The binder covers a largely loop-built surface on a leucine-rich repeat-containing N-terminal plant-type domain-containing protein from Pentapetalae. Hydrophobic side chains lie there beside polar groups and exposed backbone.

Target: MLKHRVLKNQNLQGSLPPDLSRFPYLQEIDLSRNYLNGTIPREWGATQMVNISMVGNRFTGPIPKEIGNISTLVNFTVEFNQFSGVLPPELGNLSRLEKLHLTSNKFTGPLPAAFEKLTALKDFRIGDNQFTGEIPNLIQNWTNLQKLVIQGSGLSGPIPPGIAVLEKMTDLRISDLQGNGTGAPFPPLANLTKLKILILRSCNIIGRIPDFVGEFTSLKTLDLSFNKLDGEIPDNFLGVKQAAYIYLTGNQLNGTVPDWIIKDGKSV

Starting binder, a 76-residue minibinder: GKLKVNEKKLAEILKKAGFDKQDIDIALFLAFLLTAERFEQLYKAKVEDNDEDDDDLSEDQKIFIKFLKAMAEARI

Structure prediction before any mutation:
């Protein structure tokens, strides 16, 4: 089981070999925390890989469209590199893909429309990039999604209403959405009752905090800071008292802050 | 220069040590990735300058050392 992580953090340097046909049994590889450079060779698309991790290296260039040919791919994690360019639509062909982590790279352009086909996705992370366009409503097709991380991605709001159907979500982290005009109301999260982490920081959200937020009794973190939320904190907000961290600062809320928030040392 | 390894011999050494086909392919991938200079640096740091019996070594670290030793034995 642990043998597939044997290359992790081994001070490896240099570029990736282009031809993996000589390694026909290679299904899982963890190259994370090395000093590898260069690009992902397009020839890797001819493999039967299941898990690829390249986290924390010095890789550059685009994700080759041929990665979309790896129909067996379940986990593809390339965070903390210098990958660039637009995401190839062919990644939408990865019908078994459960984990796609692209955080902290130099990706540009919009999320491809073809990503509507990634219906096996459980964990999608694209923070700290230079994406453009809106968060697309196609995320409604990701009905197995448990974790969504769009923090400092470059994308703009509004947060699409199709998020309402993603009832398996436990970790929703969206922050620093690019300007979207006059703002948008709080997204319709009432049915996401399994949420443990809800971060909607700097998302240009207007209106009141909805009563359903008080129903998230599993929350450990609630961060709604730096929006345009107004009105009073909902009457049922005591329902999130179990959360270790509550951040409401930088809004237009009125009324008094409940004593239990202040006494527990939470930030407001 | 490139690290030159007899791949058939490397695979046979690792098979006898109980590694499966996936692990053998990981070792062959590692051998292909390395230059001779980089291999010598890693071998010194991980094998020569290290206590191989150190109980604090993770299983992954012990396997990596076994791969380096097998590559040294199979080296052309």
């Amino acid at each position: 089981m642990l043998k597939h992580r044997v290359l992790k953090n081994q001070n490896l340097q240099g570029s990736l070999p282009p031809d993996l046909s000589r390694f026909p049994y290679l299904q899982e590889i963890d190259l994370s925390r090395n000093y590898l450079n260069g690009t992902i060779p397009r020839e890797w698309g001819a493999t039967q890989m299941v898990n690829i991790s390249m986290v924390g290296n010095r890789f550059t260039g685009p994700i080759p469209k041929e990665i979309g040919n790896i129909s067996t791919l379940v986990n593809f994690t390339v965070e903390f590199n210098q990958f660039s360019g637009v995401l190839p639509p062919e990644l939408g062909n990865l019908s078994r893909l459960e984990k796609l982590h692209l955080t902290s790279n130099k990706f540009t352009g919009p999320l491809p429309a073809a990503f509507e086909k990634l219906t096996a996705l459980k964990d999608f992370r694209i923070g700290d990039n230079q994406f453009t366009g809106e968060i697309p409503n196609l995320i409604q097709n990701w009905t197995n999604l448990q974790k969504l991380v769009i923090q400092g991605s470059g994308l703009s709001g509004p947060i699409p209403p199709g998020i309402a159907v993603l009832e398996k979500m436990t970790d929703l982290r969206i922050s620093d959405l690019q300007g979207n005009g006059t703002g948008a109301p709080f997204p319709p999260l009432a049915n996401l009752t399994k949420l443990k982490i809800l971060i909607l920081r700097s998302c240009n959200i207007i209106g009141r905090i909805p009563d359903f937020v008080g129903e998230f009794t599993s929350l450990k973190t609630l961060d709604l800071s730096f929006n345009k939320l107004d009105g009073e904190i909902p009457d049922n907000f005591l329902g999130v008292k179990q959360a270790a961290y509550i951040y409401l600062t930088g809004n237009q809320l009125n009324g008094t802050v409940p004593d239990w928030i202040i006494k527990d040392g939470k930030s407001v | 220069g490139k690290l030159k390894v007899n791949e058939k011999k490397l695979a046979e050494i690792l098979k006898k040590a109980g590694f499966d086909k996936q692990d053998i392919d990981i070792a062959l991938f590692l051998a292909f990735l390395l230059t001779a200079e980089r291999f010598e640096q890693l071998y010194k740091a991980k094998v020569e300058d290290n206590d191989e019996d150190d109980d604090d070594l993770s299983e992954d670290q012990k396997i990596f050392i076994k791969f380096l030793k097998a590559m040294a034995e199979a080296r052309i």

All structures and binding effects here are computed predictions, not measurements. Each variant makes swaps in the binder and is compared with the reference, the best design so far.

## Variant 1

What does F19G/D25T/L28A do?

Result: The predicted effect is strongly negative, with no reliable pose. In the reference, loop residue F19 touches target K3. On helix 2, L28 meets target F23, and D25 hydrogen-bonds to the backbone of target Y25 and L26. Any of these swaps could be responsible.

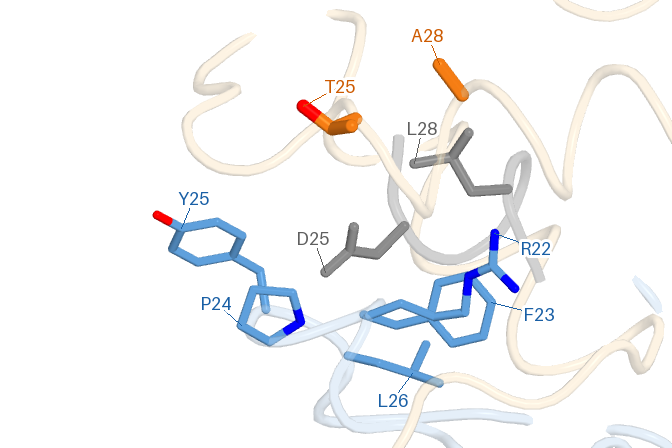
D25T and L28A, overlaid on the reference pose near target F23, Y25 and L26, with old side chains gray, new ones orange and target residues blue. Dashes in these pictures mark polar contacts in a single prediction; only those that persist from model to model count as bonds in the text.

## Variant 2

How does Q22K/D25W/I63W fare?

Result: The predicted effect is sharply negative, and placement is uncertain. Q22 had hydrogen-bonded to target H4 and the Q27 and E28 backbone, while helix 4's I63 touched target K3 and V6. Lysine and tryptophan probably cannot reproduce helix 2's polar pairings.

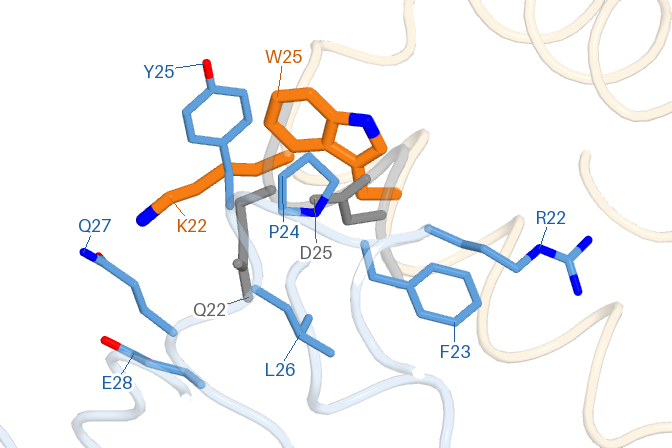
D25W and Q22K beside target residues R22 through E28.

## Variant 3

What follows from L30V, on helix 2?

Result: The predicted effect is negative. Leucine reaches target L7 and L12, but valine reaches only L7, suggesting that this hydrophobic patch needs the longer side chain.

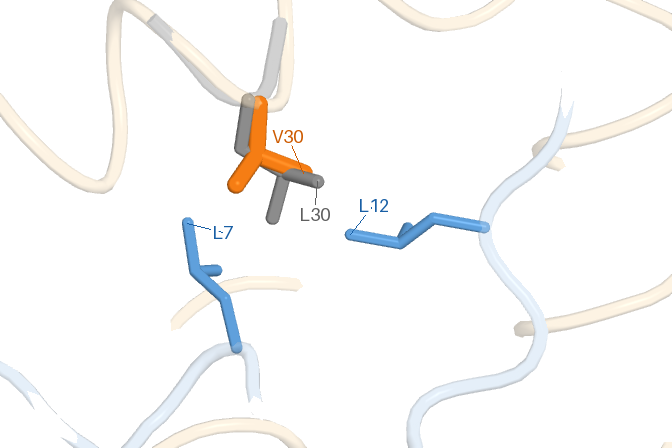
L30V with target L7 and L12.

## Variant 4

What about F29L/R38M/I63T?

Result: The predicted effect is neutral, and the reference stays. F29 on helix 2 contacts target L7, P17, L20, F23, I29, L31 and W44; leucine keeps only P17 and F23. M38 on helix 3 loses the hydrogen bond to target N11's backbone, and T63 loses target K3. The contacts do not explain this tolerance.

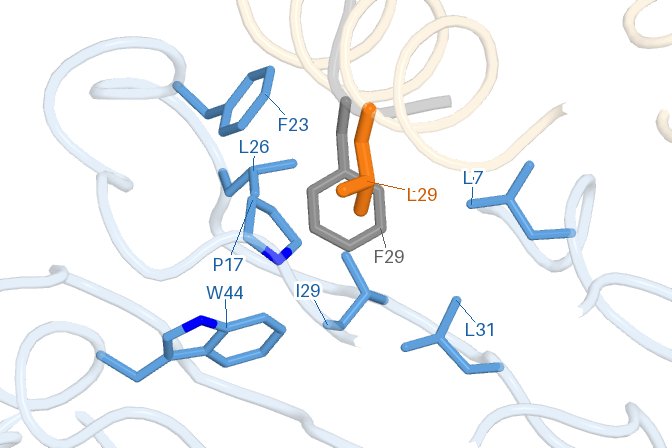
F29L among target L7, P17, F23, I29, L31 and W44.

## Variant 5

How does helix 3 respond to L42P?

Result: A large negative effect is predicted, with no dependable pose. L42 only grazes target Q10 and L12, so proline, lacking a backbone NH, probably acts by disrupting the helix.

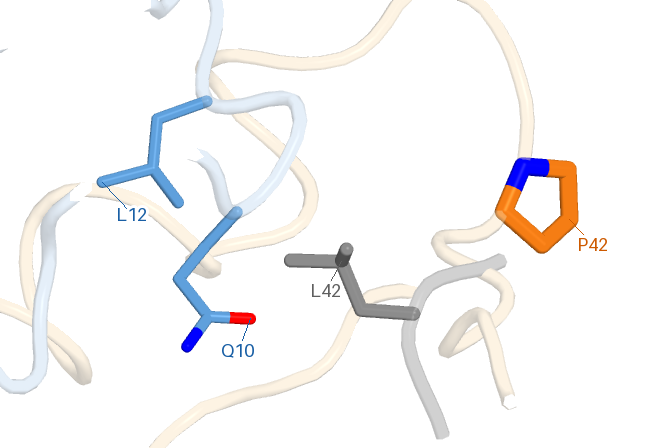
L42P overlaid on the reference pose near target Q10 and L12.

## Variant 6

Where does D25T/L28E/I63Q lead?

Result: The predicted effect is heavily negative, leaving the binding mode unresolved. Besides removing D25's carboxylate, these swaps put polar groups where hydrocarbon met target F23 and V6, which may be costly.

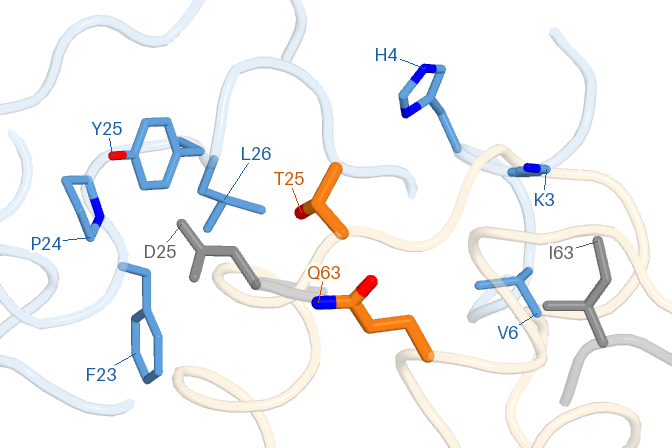
D25T and I63Q overlaid on the reference pose near target K3, V6, Y25 and L26.

## Variant 7

What comes of A17Q/K21P/K66R?

Result: The predicted effect is positive, and this becomes the reference. Positions 17 (helix 1) and 66 (helix 4) make no lasting target contact before or after, and P21 touches target Y25 as lysine did. Contacts leave the gain unexplained. Proline may suit the start of helix 2, but no swap is tested alone.

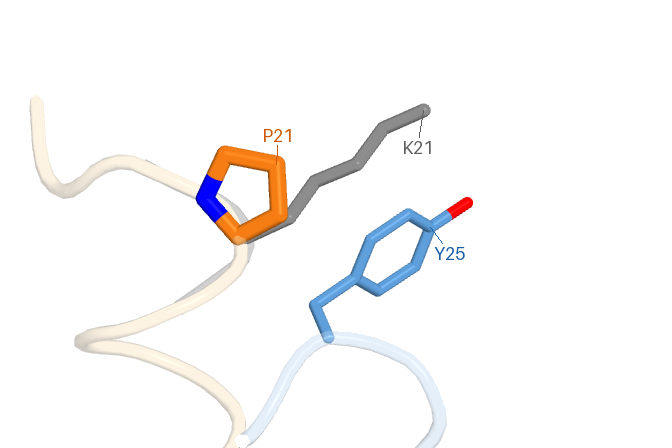
K21P beside target Y25.

## Variant 8

What happens with F32A, on helix 2?

Result: The predicted effect is positive, so A32 is carried forward. Alanine still touches target P17 and F23 but gives up R22, which now packs against binder E7, its salt-bridge partner. The ring may have crowded this spot.

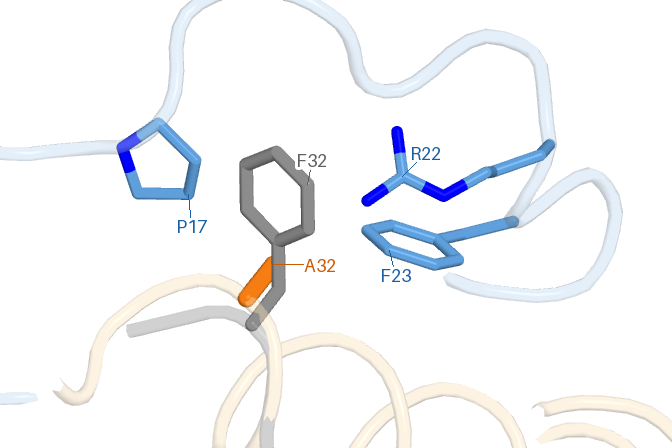
F32A with target P17, R22 and F23.

## Variant 9

What does D25N/L30E/F67M bring?

Result: No credible pose emerges, and the predicted effect is strongly negative. Asparagine removes D25's charge, glutamate puts charge where L30 met target L7 and L12, and methionine replaces a helix 4 ring touching target V6. Their contributions cannot be separated.

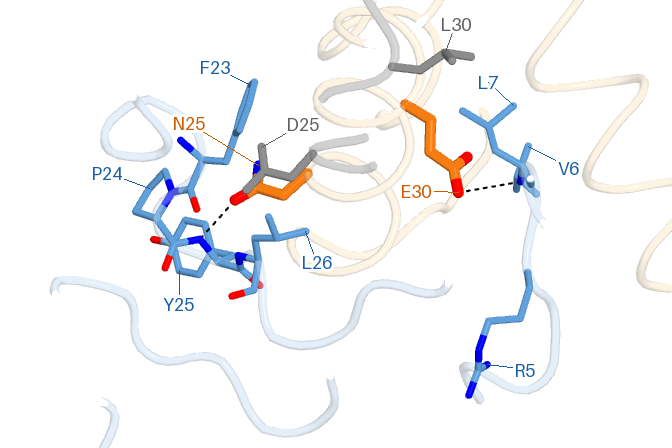
D25N and L30E near target L7, F23, Y25 and L26.

## Variant 10

How does D23Y, on helix 2, compare?

Result: The predicted effect is positive, making this the new reference. Aspartate formed a salt bridge with target K3; tyrosine instead packs against target H4 and V6. Binder Q22 also gains packing on H4, and F64 regains V6. A broad ring seems to offer more here than the exposed charge pair.

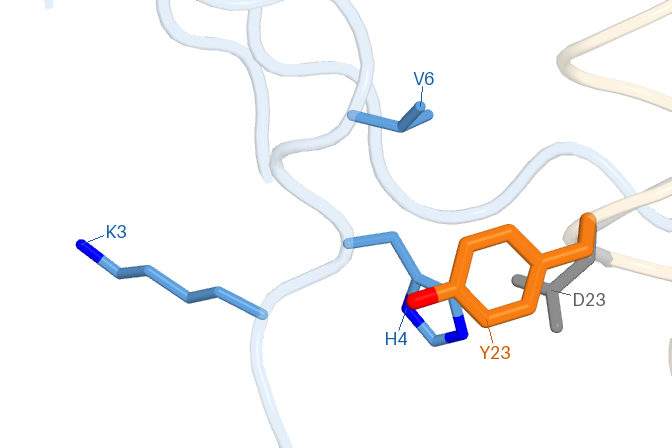
D23Y with target K3, H4 and V6.

## Variant 11

What is the effect of Y23L/D25Y/F64Q?

Result: It is predicted to be strongly negative. Binder L23 keeps target H4 but loses V6. The tyrosine at binder position 25 packs along the target loop without aspartate's backbone hydrogen bonds. On helix 4, Q64 hydrogen-bonds to target Q10 and V6's backbone but loses L7 and L12. The new bonds apparently cannot compensate.

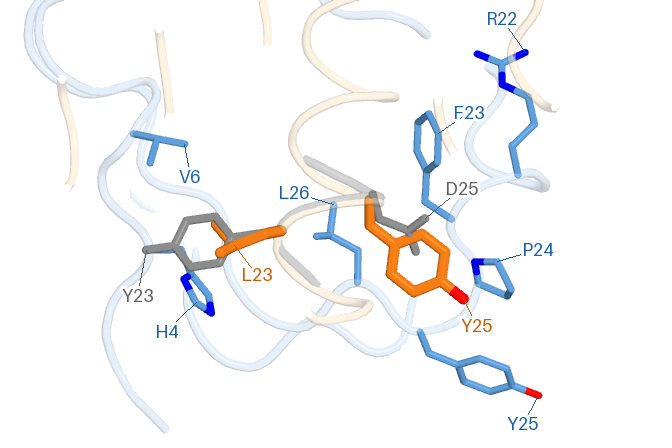
D25Y and Y23L near target H4, V6 and R22 through L26.

## Variant 12

And L30K/L34Y/D60E?

Result: The predicted effect is severely negative, with no trustworthy placement. Loop residue L34 had only brushed target L12, and helix 4's D60 lay against target R5 and V6. Lysine facing target L7 and L12 is a plausible, unproven cause.

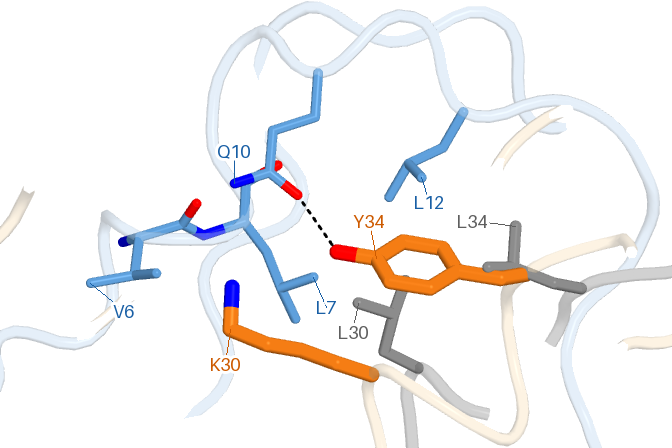
L30K and L34Y near target V6, L7, Q10 and L12.

## Variant 13

How does F29Q/A32V/L34Y perform?

Result: A large negative effect is predicted, and the pose is undetermined. Glutamine brings a polar amide to F29's hydrophobic pocket, while valine adds bulk beside target P17. Either, or Y34, could contribute.

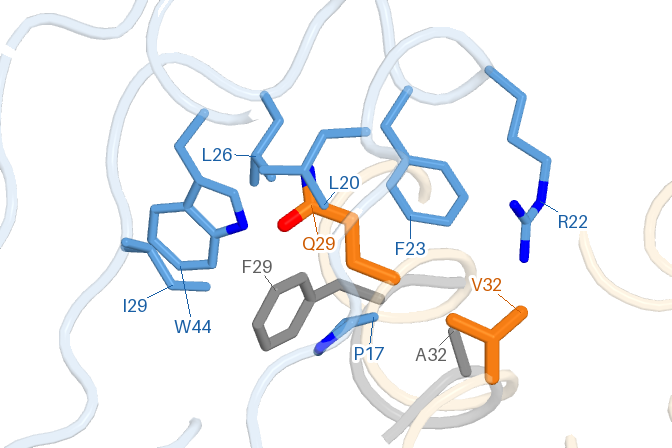
F29Q and A32V overlaid on the reference pose near target P17, L20, F23 and W44.

## Variant 14

What does L28P do within helix 2?

Result: The predicted effect is strongly negative. Proline still touches target F23, but binder L33 shifts from target L12 and L36 to L16 and P17. This suggests that a mid-helix proline distorts the main binding helix.

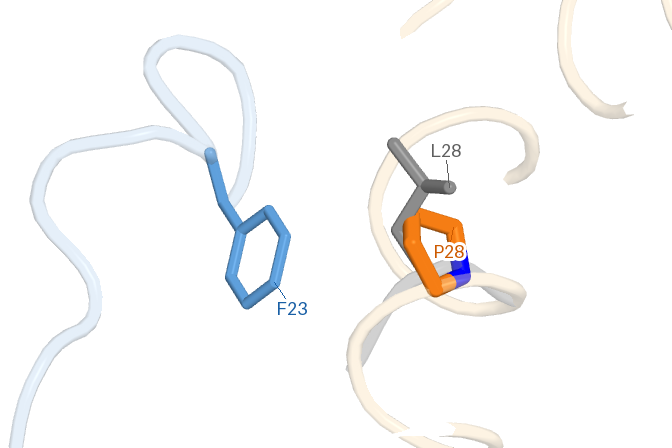
L28P beside target F23.

## Variant 15

What follows from L28I/F29M/F67V?

Result: The predicted effect is sharply negative, without a convincing pose. The old side chains met target F23, the pocket beside it and V6, respectively. All replacements are hydrophobic, so shape or the weaker helix preference of isoleucine and valine may matter.

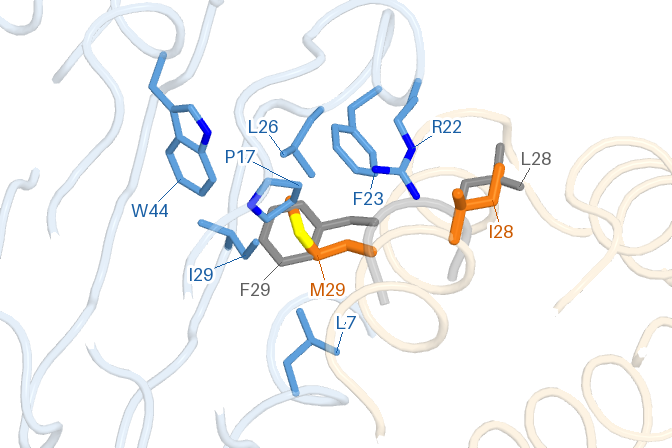
F29M and L28I near target L7, P17, F23 and W44.

## Variant 16

How does Y23L/D25M/F67L turn out?

Result: The predicted effect is heavily negative. Binder L23 trades target H4 and V6 for K3, while L67 retains V6. M25 still packs on target F23, Y25 and L26 but lacks the backbone hydrogen bonds, suggesting that packing alone is insufficient there.

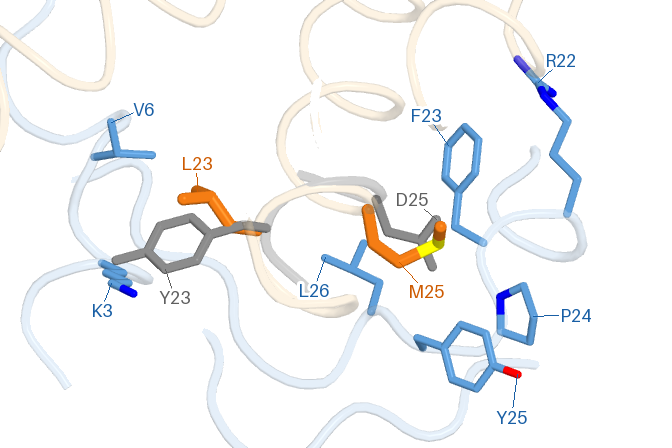
D25M and Y23L near target K3, V6, F23, Y25 and L26.

## Variant 17

What does F64K do on helix 4?

Result: A large negative effect is predicted. Phenylalanine covers target V6, L7, Q10 and L12, whereas lysine keeps only Q10, and binder K46 loses its hydrogen bond to that residue. Uncovering the hydrophobic patch is the likely cost.

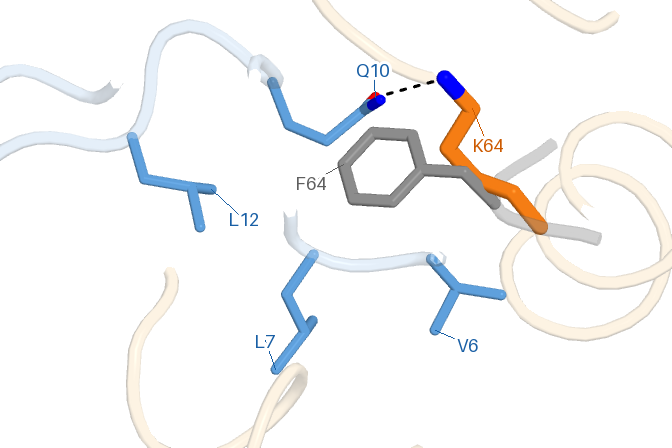
F64K with target V6, L7, Q10 and L12.

## What the target wants

The best design is variant 10, carrying A17Q/K21P/D23Y/F32A/K66R. It is predicted to be far better than the start, with a confidently modelled interface.

Final binder: GKLKVNEKKLAEILKKQGFDPQYIDIALFLAALLTAERFEQLYKAKVEDNDEDDDDLSEDQKIFIRFLKAMAEARI

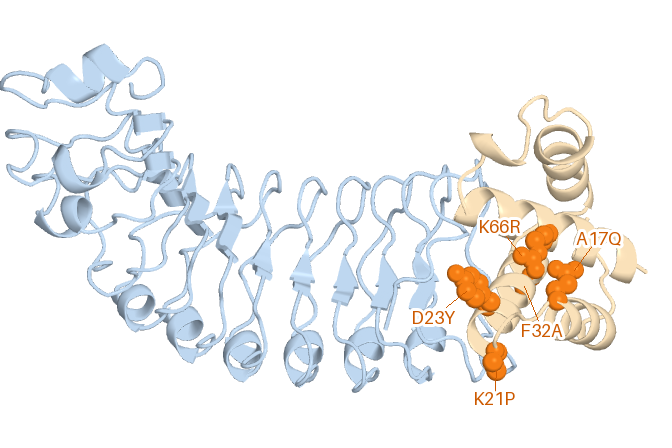
The final complex, with target pale blue, binder pale orange and side chains that differ from the start as orange spheres.

The predictions favor an interface carried by helix 2 and supported by helix 4. Single swaps give the clearest guidance on the binder: tyrosine at 23 against target H4 and V6, small alanine at 32 beside target P17, and leucine at 30 and phenylalanine at 64 over target L7 and L12.

They also favor keeping binder D25 against the target's Y25 and L26 backbone. Every variant replacing it fares far worse, though always with other swaps. Binder L28 and F29 supply hydrophobic packing around target F23, with leucine tolerated at 29 in one combination. The predictions argue against charged or polar side chains facing the hydrophobic patches, and against proline at 28 or 42, although it is accepted at 21, near the start of a helix.